Nanobody variants against an MLT-like kinase

A phenylalanine on a β-strand, flanked by a glutamate and a second phenylalanine, marks this site on mitogen-activated protein kinase kinase kinase MLT-like, from Eumetazoa. Nothing here has been assayed: all structures and effects on binding are a model's predictions.

Target sequence, possibly a single domain: MLFTQLQIEDFEFFEKLGSGSFGSVYRARWISQNKEVAIKKVLSLDKEAEILGVLSHRNIIHFYGAIINAPNFCLITEYAKHGSLHDYLVNHELDFLQILTWSEQIALGISYLHNEAPFTIIHRDLKSKNVVITGDMVVKLCDFGSSRYLDQTTKMSLAGTFPWMAPEVNRKL

Starting nanobody: QLQLVESGGGLVQAGGSMRLSCAASRNVELYSVGWHRQAPGKQRELVAKIIIFFTYYADSVKGRFTISRDNTKNTVYLQMNSLKVEDTAVYYCAARRAVNSPEYWGQGTQVTVSS

Here is the predicted structure of the unmutated complex.
Amino acid sequence: MLFTQLQIEDFEFFEKLGSGSFGSVYRARWISQNKEVAIKKVLSLDKEAEILGVLSHRNIIHFYGAIINAPNFCLITEYAKHGSLHDYLVNHELDFLQILTWSEQIALGISYLHNEAPFTIIHRDLKSKNVVITGDMVVKLCDFGSSRYLDQTTKMSLAGTFPWMAPEVNRKL
Amino acid sequence: QLQLVESGGGLVQAGGSMRLSCAASRNVELYSVGWHRQAPGKQRELVAKIIIFFTYYADSVKGRFTISRDNTKNTVYLQMNSLKVEDTAVYYCAARRAVNSPEYWGQGTQVTVSS
């Protein structure tokens, strides 16, 4: 295993942050560390946990560990206070500098996955709902449940993953 | 203050089934809620626990007991199937918000399994 094994009792649960294709996400406090986290229920740990466990970049959601008490599997990540980019854009207008800054941060995260991670990783589900905003106003890629190692797969529909991103962001990929 | 009231206990034949209820005085959706039991002359033991969507069972009851929660009624259930004489005990409901928070206990309900 390439990650810390945690227990459900390590956390104090708060509100549900959302539901995805792969399960529910909750805000929680990691009691011993006095740290806010996001806890995502997953069906299995084989792919997403393995991918997250090898990633380390400022624009990739930080991974703390997993709960692996079958059938109860969860991923524990940093909590992004401002939520998803999708939800943020519903209620906020960005000035030009912010658009450039966040577009660059997203591109840096994608470049890391393609060129610097221990294996080439294709996100396959990169959309504004899978980009989150931290309290420091830094954007990070999250939700690697649909990701694949490039060496393990044929050419993928990566272009189909990004049909609704801005053209300038897609070209940087 | 959280209050817990157990119900559903009684006498049952070995091989039978019984459902215990733990009614809470307020919403316990974010609480860890567990069923414990204490047989005569034995230490109290955790039987089953539910935290959000996580469930845990003691090895002695796996496959026979099922814990569940109805948040609209603020109630946690323990469905006990294939009961054995060794399941005879006082069953207590307990709840806590987190490991470093106060734990609240019910008064207990007697379950007696006869051969």

Numbering runs sequentially along each chain and follows no antibody scheme. Every replacement is made in the nanobody, and each variant is compared with the working design, the best so far.

1. Q: Binder Y56, in CDR2, has no lasting contact with the target. What does Y56V do? A: It is predicted to be deleterious, and the model cannot place the variant reliably. The contacts do not explain this; perhaps tyrosine supports the loop's shape.

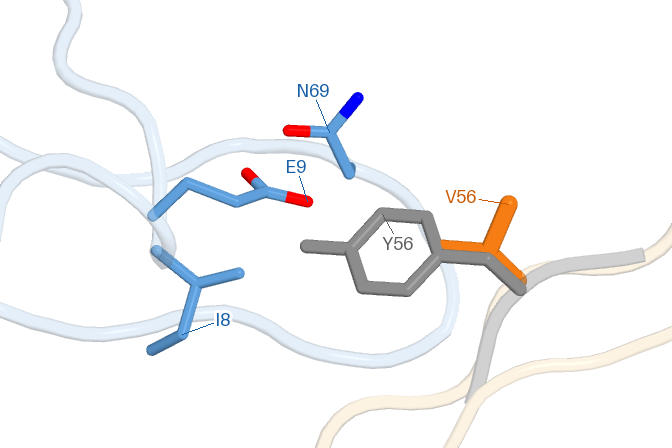
Y56V near target I8, E9 and N69, with the old side chain gray, the new one orange and target residues blue. Only one of the repeated predictions is pictured each time, with dashes for its possible hydrogen bonds; the text counts only contacts that most of the models share.

2. Q: Binder I51, in CDR2, rests against target I8, E9 and F13, while binder Y56 has no steady partner. How does I51F with Y56I fare? A: The variant is expected to be a weaker binder. No dependable bound arrangement emerges. Phenylalanine may crowd the target helix, but losing the tyrosine could also be responsible.

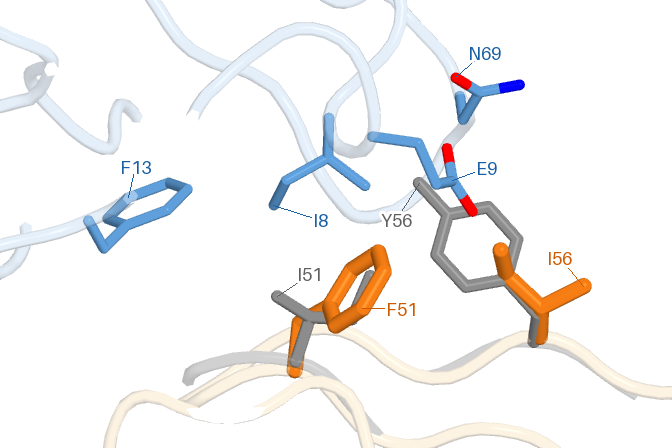
I51F and Y56I beside target I8, E9, F13 and N69.

3. Q: What if I51V alone trims the side chain that meets target I8, E9 and F13? A: The variant is less likely to bind, by the model, and its placement is uncertain. Valine is just one carbon smaller, which suggests that this position needs isoleucine's reach.

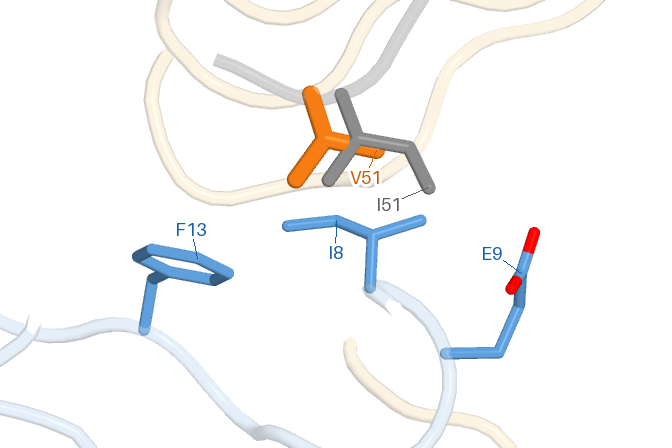
I51V with target I8, E9 and F13.

4. Q: Binder F54, in CDR2, lies against target I8, I67, N72 and C74. What follows from F54K? A: The replacement is predicted to be deleterious, so the starting sequence remains the working design. The model finds no convincing complex, possibly because a long, positively charged side chain is costly to bury in this largely nonpolar patch.

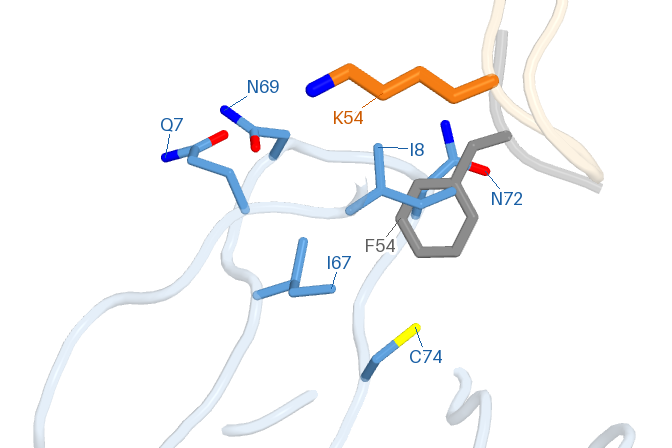
F54K among target I8, I67, N69, N72 and C74.

5. Q: Binder F53, in CDR2, touches target Y26, K41 and C74. What is the effect of F53W? A: The variant is expected to be a stronger binder and becomes the working design. Tryptophan keeps the same partners, and its broader ring probably covers more of the target's tyrosine and the hydrocarbon stem of its lysine.

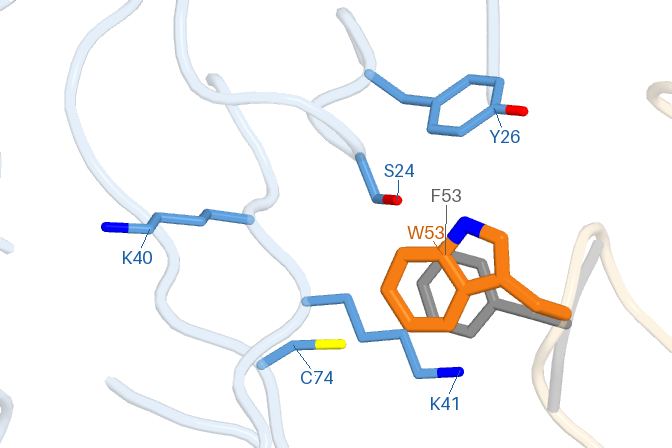
F53W facing target Y26, K41 and C74.

6. Q: Binder I52, in CDR2, sits on target F13 and Y26, and binder N100, in CDR3, only grazes target I31. What comes of I52M with N100D? A: The pair is predicted to be beneficial, and both are carried forward. M52 keeps both aromatic partners, while D100 forms a salt bridge with target R29 and leans on I31. Among other shifts, binder W53 reaches target N72, binder V99 reaches target I31, and binder I51 leaves target F13. Charge pairing and methionine's flexibility may each help, but their shares cannot be separated.

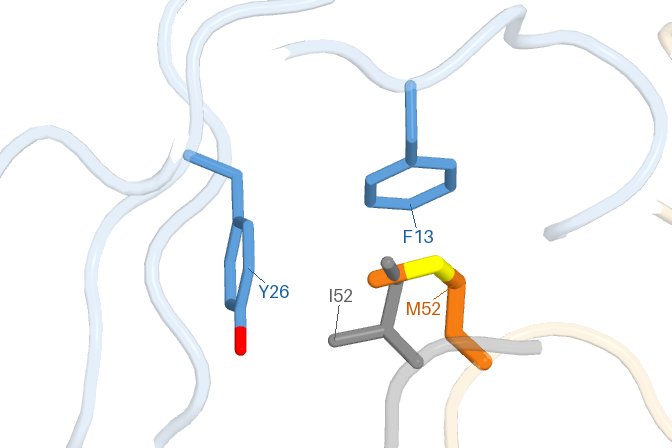
I52M next to target F13 and Y26.

7. Q: Binder F54 now contacts target I8, I67, N69, N72 and C74, and binder D100 engages target R29 and I31. How does F54N with D100Q compare? A: The combination is predicted to be neutral and is not kept. N54 retains only target I8 and N69. Q100 stays on target I31 and trades the salt bridge for a hydrogen bond to E12, while binder W53 gains a backbone hydrogen bond to target N72. Neither the ring nor the charge seems indispensable, though gains and losses may cancel.

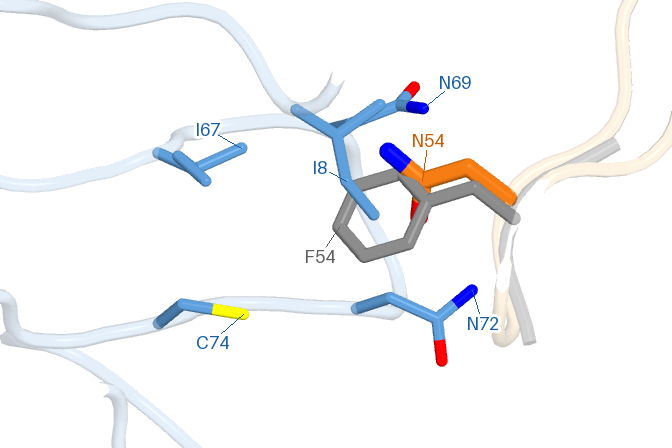
F54N with target I8, I67, N69, N72 and C74.

8. Q: Binder W53 touches target Y26, K41, N72 and C74, and binder D100 meets target R29 and I31. What do W53F and D100F do together? A: The variant is far less likely to bind, by the model, which settles on no reliable complex. Undoing the favorable tryptophan probably contributes, and a bulky ring at position 100 may add to the cost.

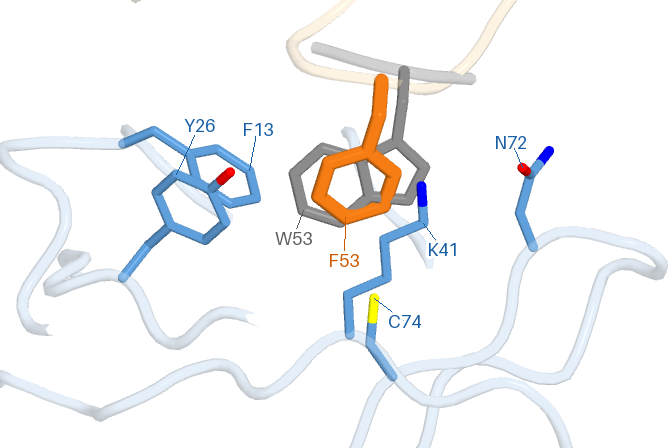
W53F beside target F13, Y26, K41, N72 and C74.

9. Q: Binder I51 contacts target I8 and E9. Binder R97, in CDR3, lies along target E12, forms a salt bridge with it and hydrogen-bonds to the F13 backbone. What about I51A with R97N? A: The pair is predicted to be strongly deleterious, with no trustworthy placement. Both shorter side chains may fall short of their partners, and asparagine lacks the charge.

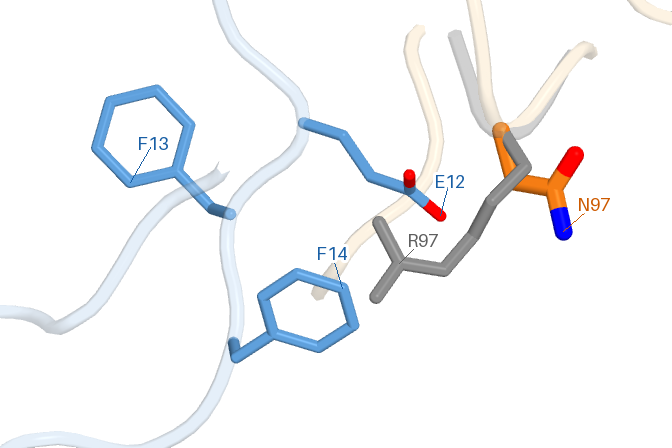
R97N laid onto the working design's pose, with target E12, F13 and F14.

10. Q: Binder A98, in CDR3, is tucked against target E12. How does A98R fare? A: A much weaker binder is expected. R98 makes a salt bridge with target E12 and touches I31, but brings its positive charge close to R29. Binder D100 loses target R29 and I31, and binder V99 also loses I31. Repulsion and crowding apparently outweigh the new ion pair.

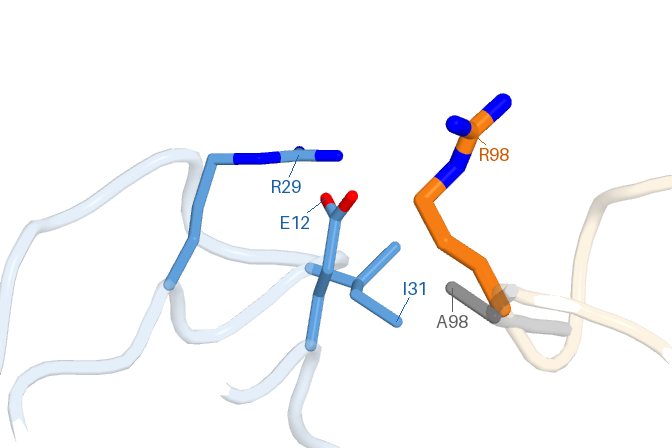
A98R near target E12, R29 and I31.

11. Q: Binder L30, in CDR1, covers target F13 and F14, and binder R97 holds target E12 and the F13 backbone. What results from L30F with R97I? A: By the model, this variant is less likely to bind. F30 keeps both phenylalanines and adds target Y26. I97 still touches target E12 but makes neither the salt bridge nor the hydrogen bond, a plausible cause, although the effect of L30F alone is unknown.

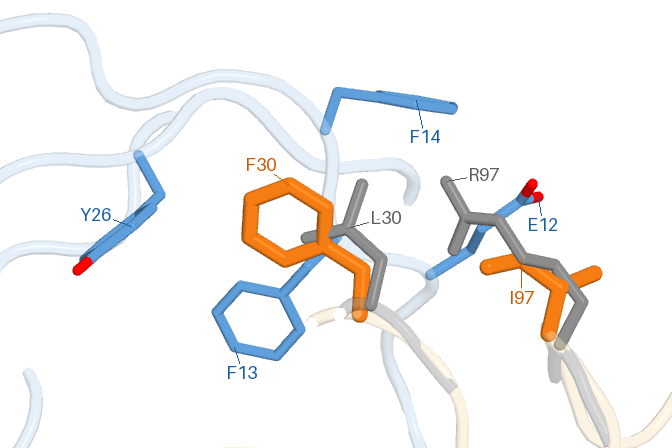
L30F and R97I with target E12, F13, F14 and Y26.

12. Q: What does R97Y do alone, replacing the arginine that bonds to target E12 and the F13 backbone? A: It is predicted to be strongly deleterious, and the bound arrangement becomes uncertain. The single replacement shows that this position matters to the prediction, probably because an uncharged ring cannot form the salt bridge.

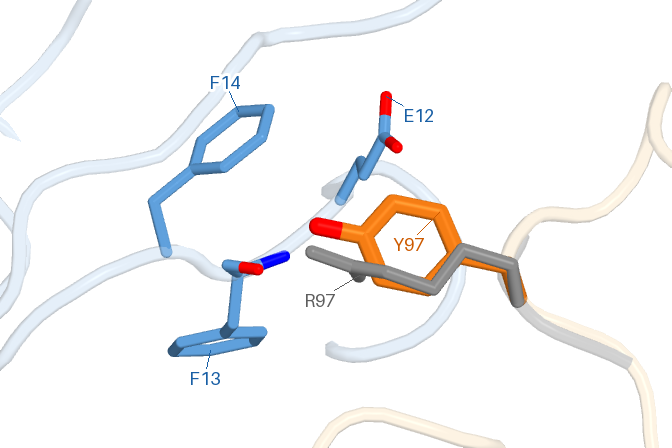
R97Y laid onto the working design's pose, beside target E12, F13 and F14.

13. Q: Binder D100 pairs with target R29 and rests on I31. What is the effect of D100W? A: The variant is expected to be a much weaker binder. W100 keeps target I31 but loses the salt bridge. Since the glutamine variant also loses that bridge with no net cost, tryptophan's bulk or its lack of a substitute polar contact may be the trouble.

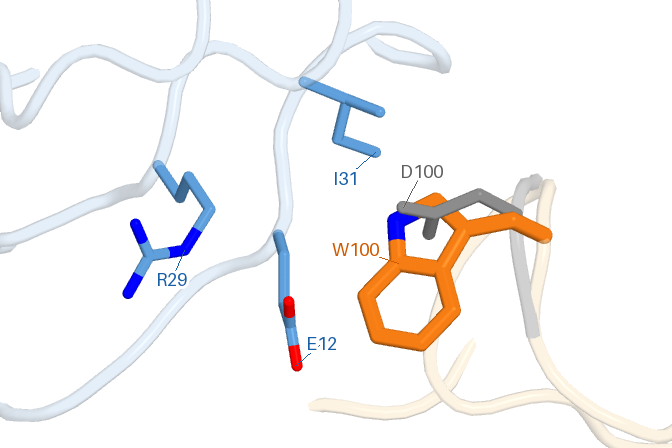
D100W among target E12, R29 and I31.

14. Q: Binder F54 lies against target I8, I67, N69, N72 and C74, and binder V99, in CDR3, touches target I31. How does F54S with V99R fare? A: It is more likely to bind, by the model, and both replacements join the working design. S54 touches only target I8, while R99 lies along target E9 and forms a salt bridge with D10. Binder M52 and W53 both gain target I8, and W53 also gains target F13. The new ion pair may help, and serine may let its neighbors settle closer, but neither replacement is tested alone.

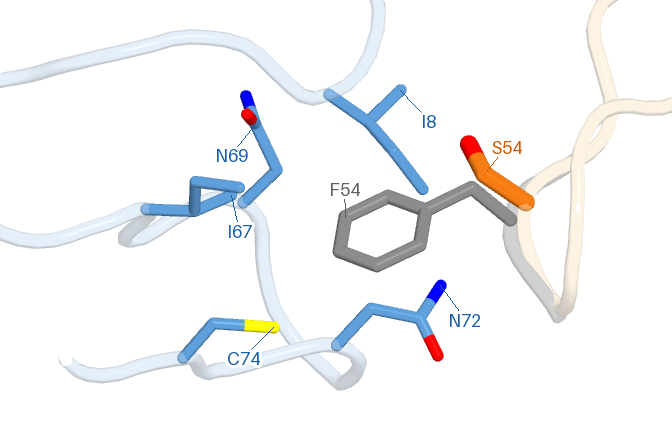
F54S near target I8, I67, N69, N72 and C74.

15. Q: Binder L30 sits on target F13 and F14, and binder R99 engages target E9 and D10. What follows from L30D with R99N? A: The pair is predicted to be strongly deleterious, and no credible complex appears. Aspartate would put a charge against two nonpolar rings, and asparagine cannot keep the salt bridge; either could account for the drop.

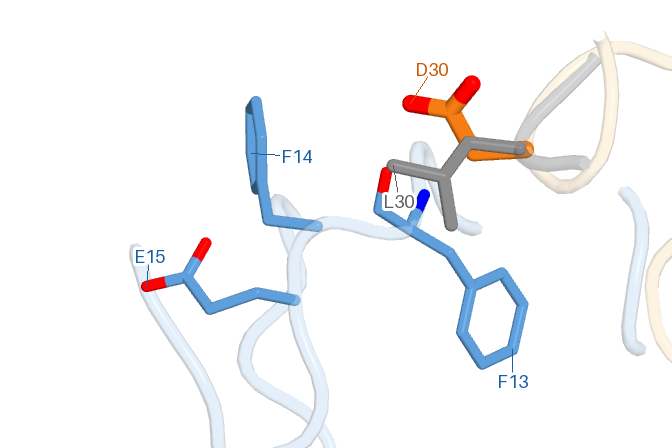
L30D laid onto the working design's pose, with target F13, F14 and E15.

16. Q: Binder R97 still bonds to target E12 and the F13 backbone. What does R97Y do now that binder S54 and R99 are present? A: A much weaker binder is again expected. This time Y97 is modelled against target E12 and keeps the hydrogen bond to the F13 backbone, yet the salt bridge is gone. New backbone hydrogen bonds at target N72 and E9 do not compensate, which suggests that arginine's charge is important.

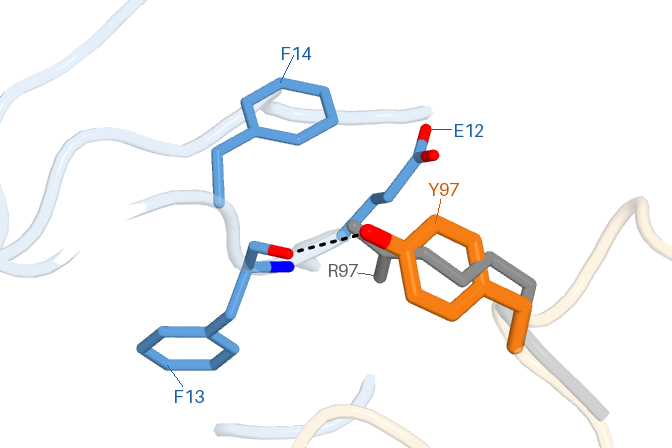
R97Y with target E12, F13 and F14.

The best design overall is variant 14, carrying I52M, F53W, F54S, V99R and N100D. It is expected to be a far stronger binder than the start, and the model is moderately confident of its interface.

Final sequence: QLQLVESGGGLVQAGGSMRLSCAASRNVELYSVGWHRQAPGKQRELVAKIIMWSTYYADSVKGRFTISRDNTKNTVYLQMNSLKVEDTAVYYCAARRARDSPEYWGQGTQVTVSS

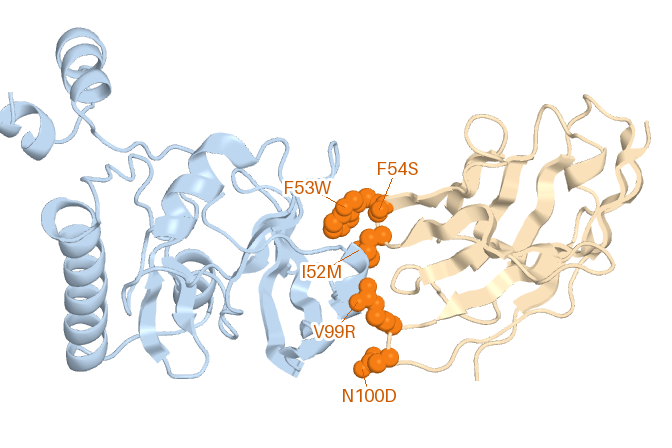
The whole final complex, with the target pale blue, the binder pale orange and side chains that differ from the start as orange spheres.

The predictions favor a binder that covers the target's nonpolar surface and matches the charges beside it. Binder L30, I51, M52 and W53 supply the cover over target I8, F13, F14 and Y26, with isoleucine preferred to valine at 51 and tryptophan to phenylalanine at 53. Binder position 54 can be small and polar, at least in the combinations tried, and Y56 is best retained.

The modelled salt bridges join binder K49 (never varied) to target E9, binder R97 to target E12, binder R99 to target D10, and binder D100 to target R29. Of these, arginine at 97 has the clearest support. The predictions argue against an uncharged residue there, lysine at binder 54, arginine in place of the small A98, and a bulky aromatic at binder 100.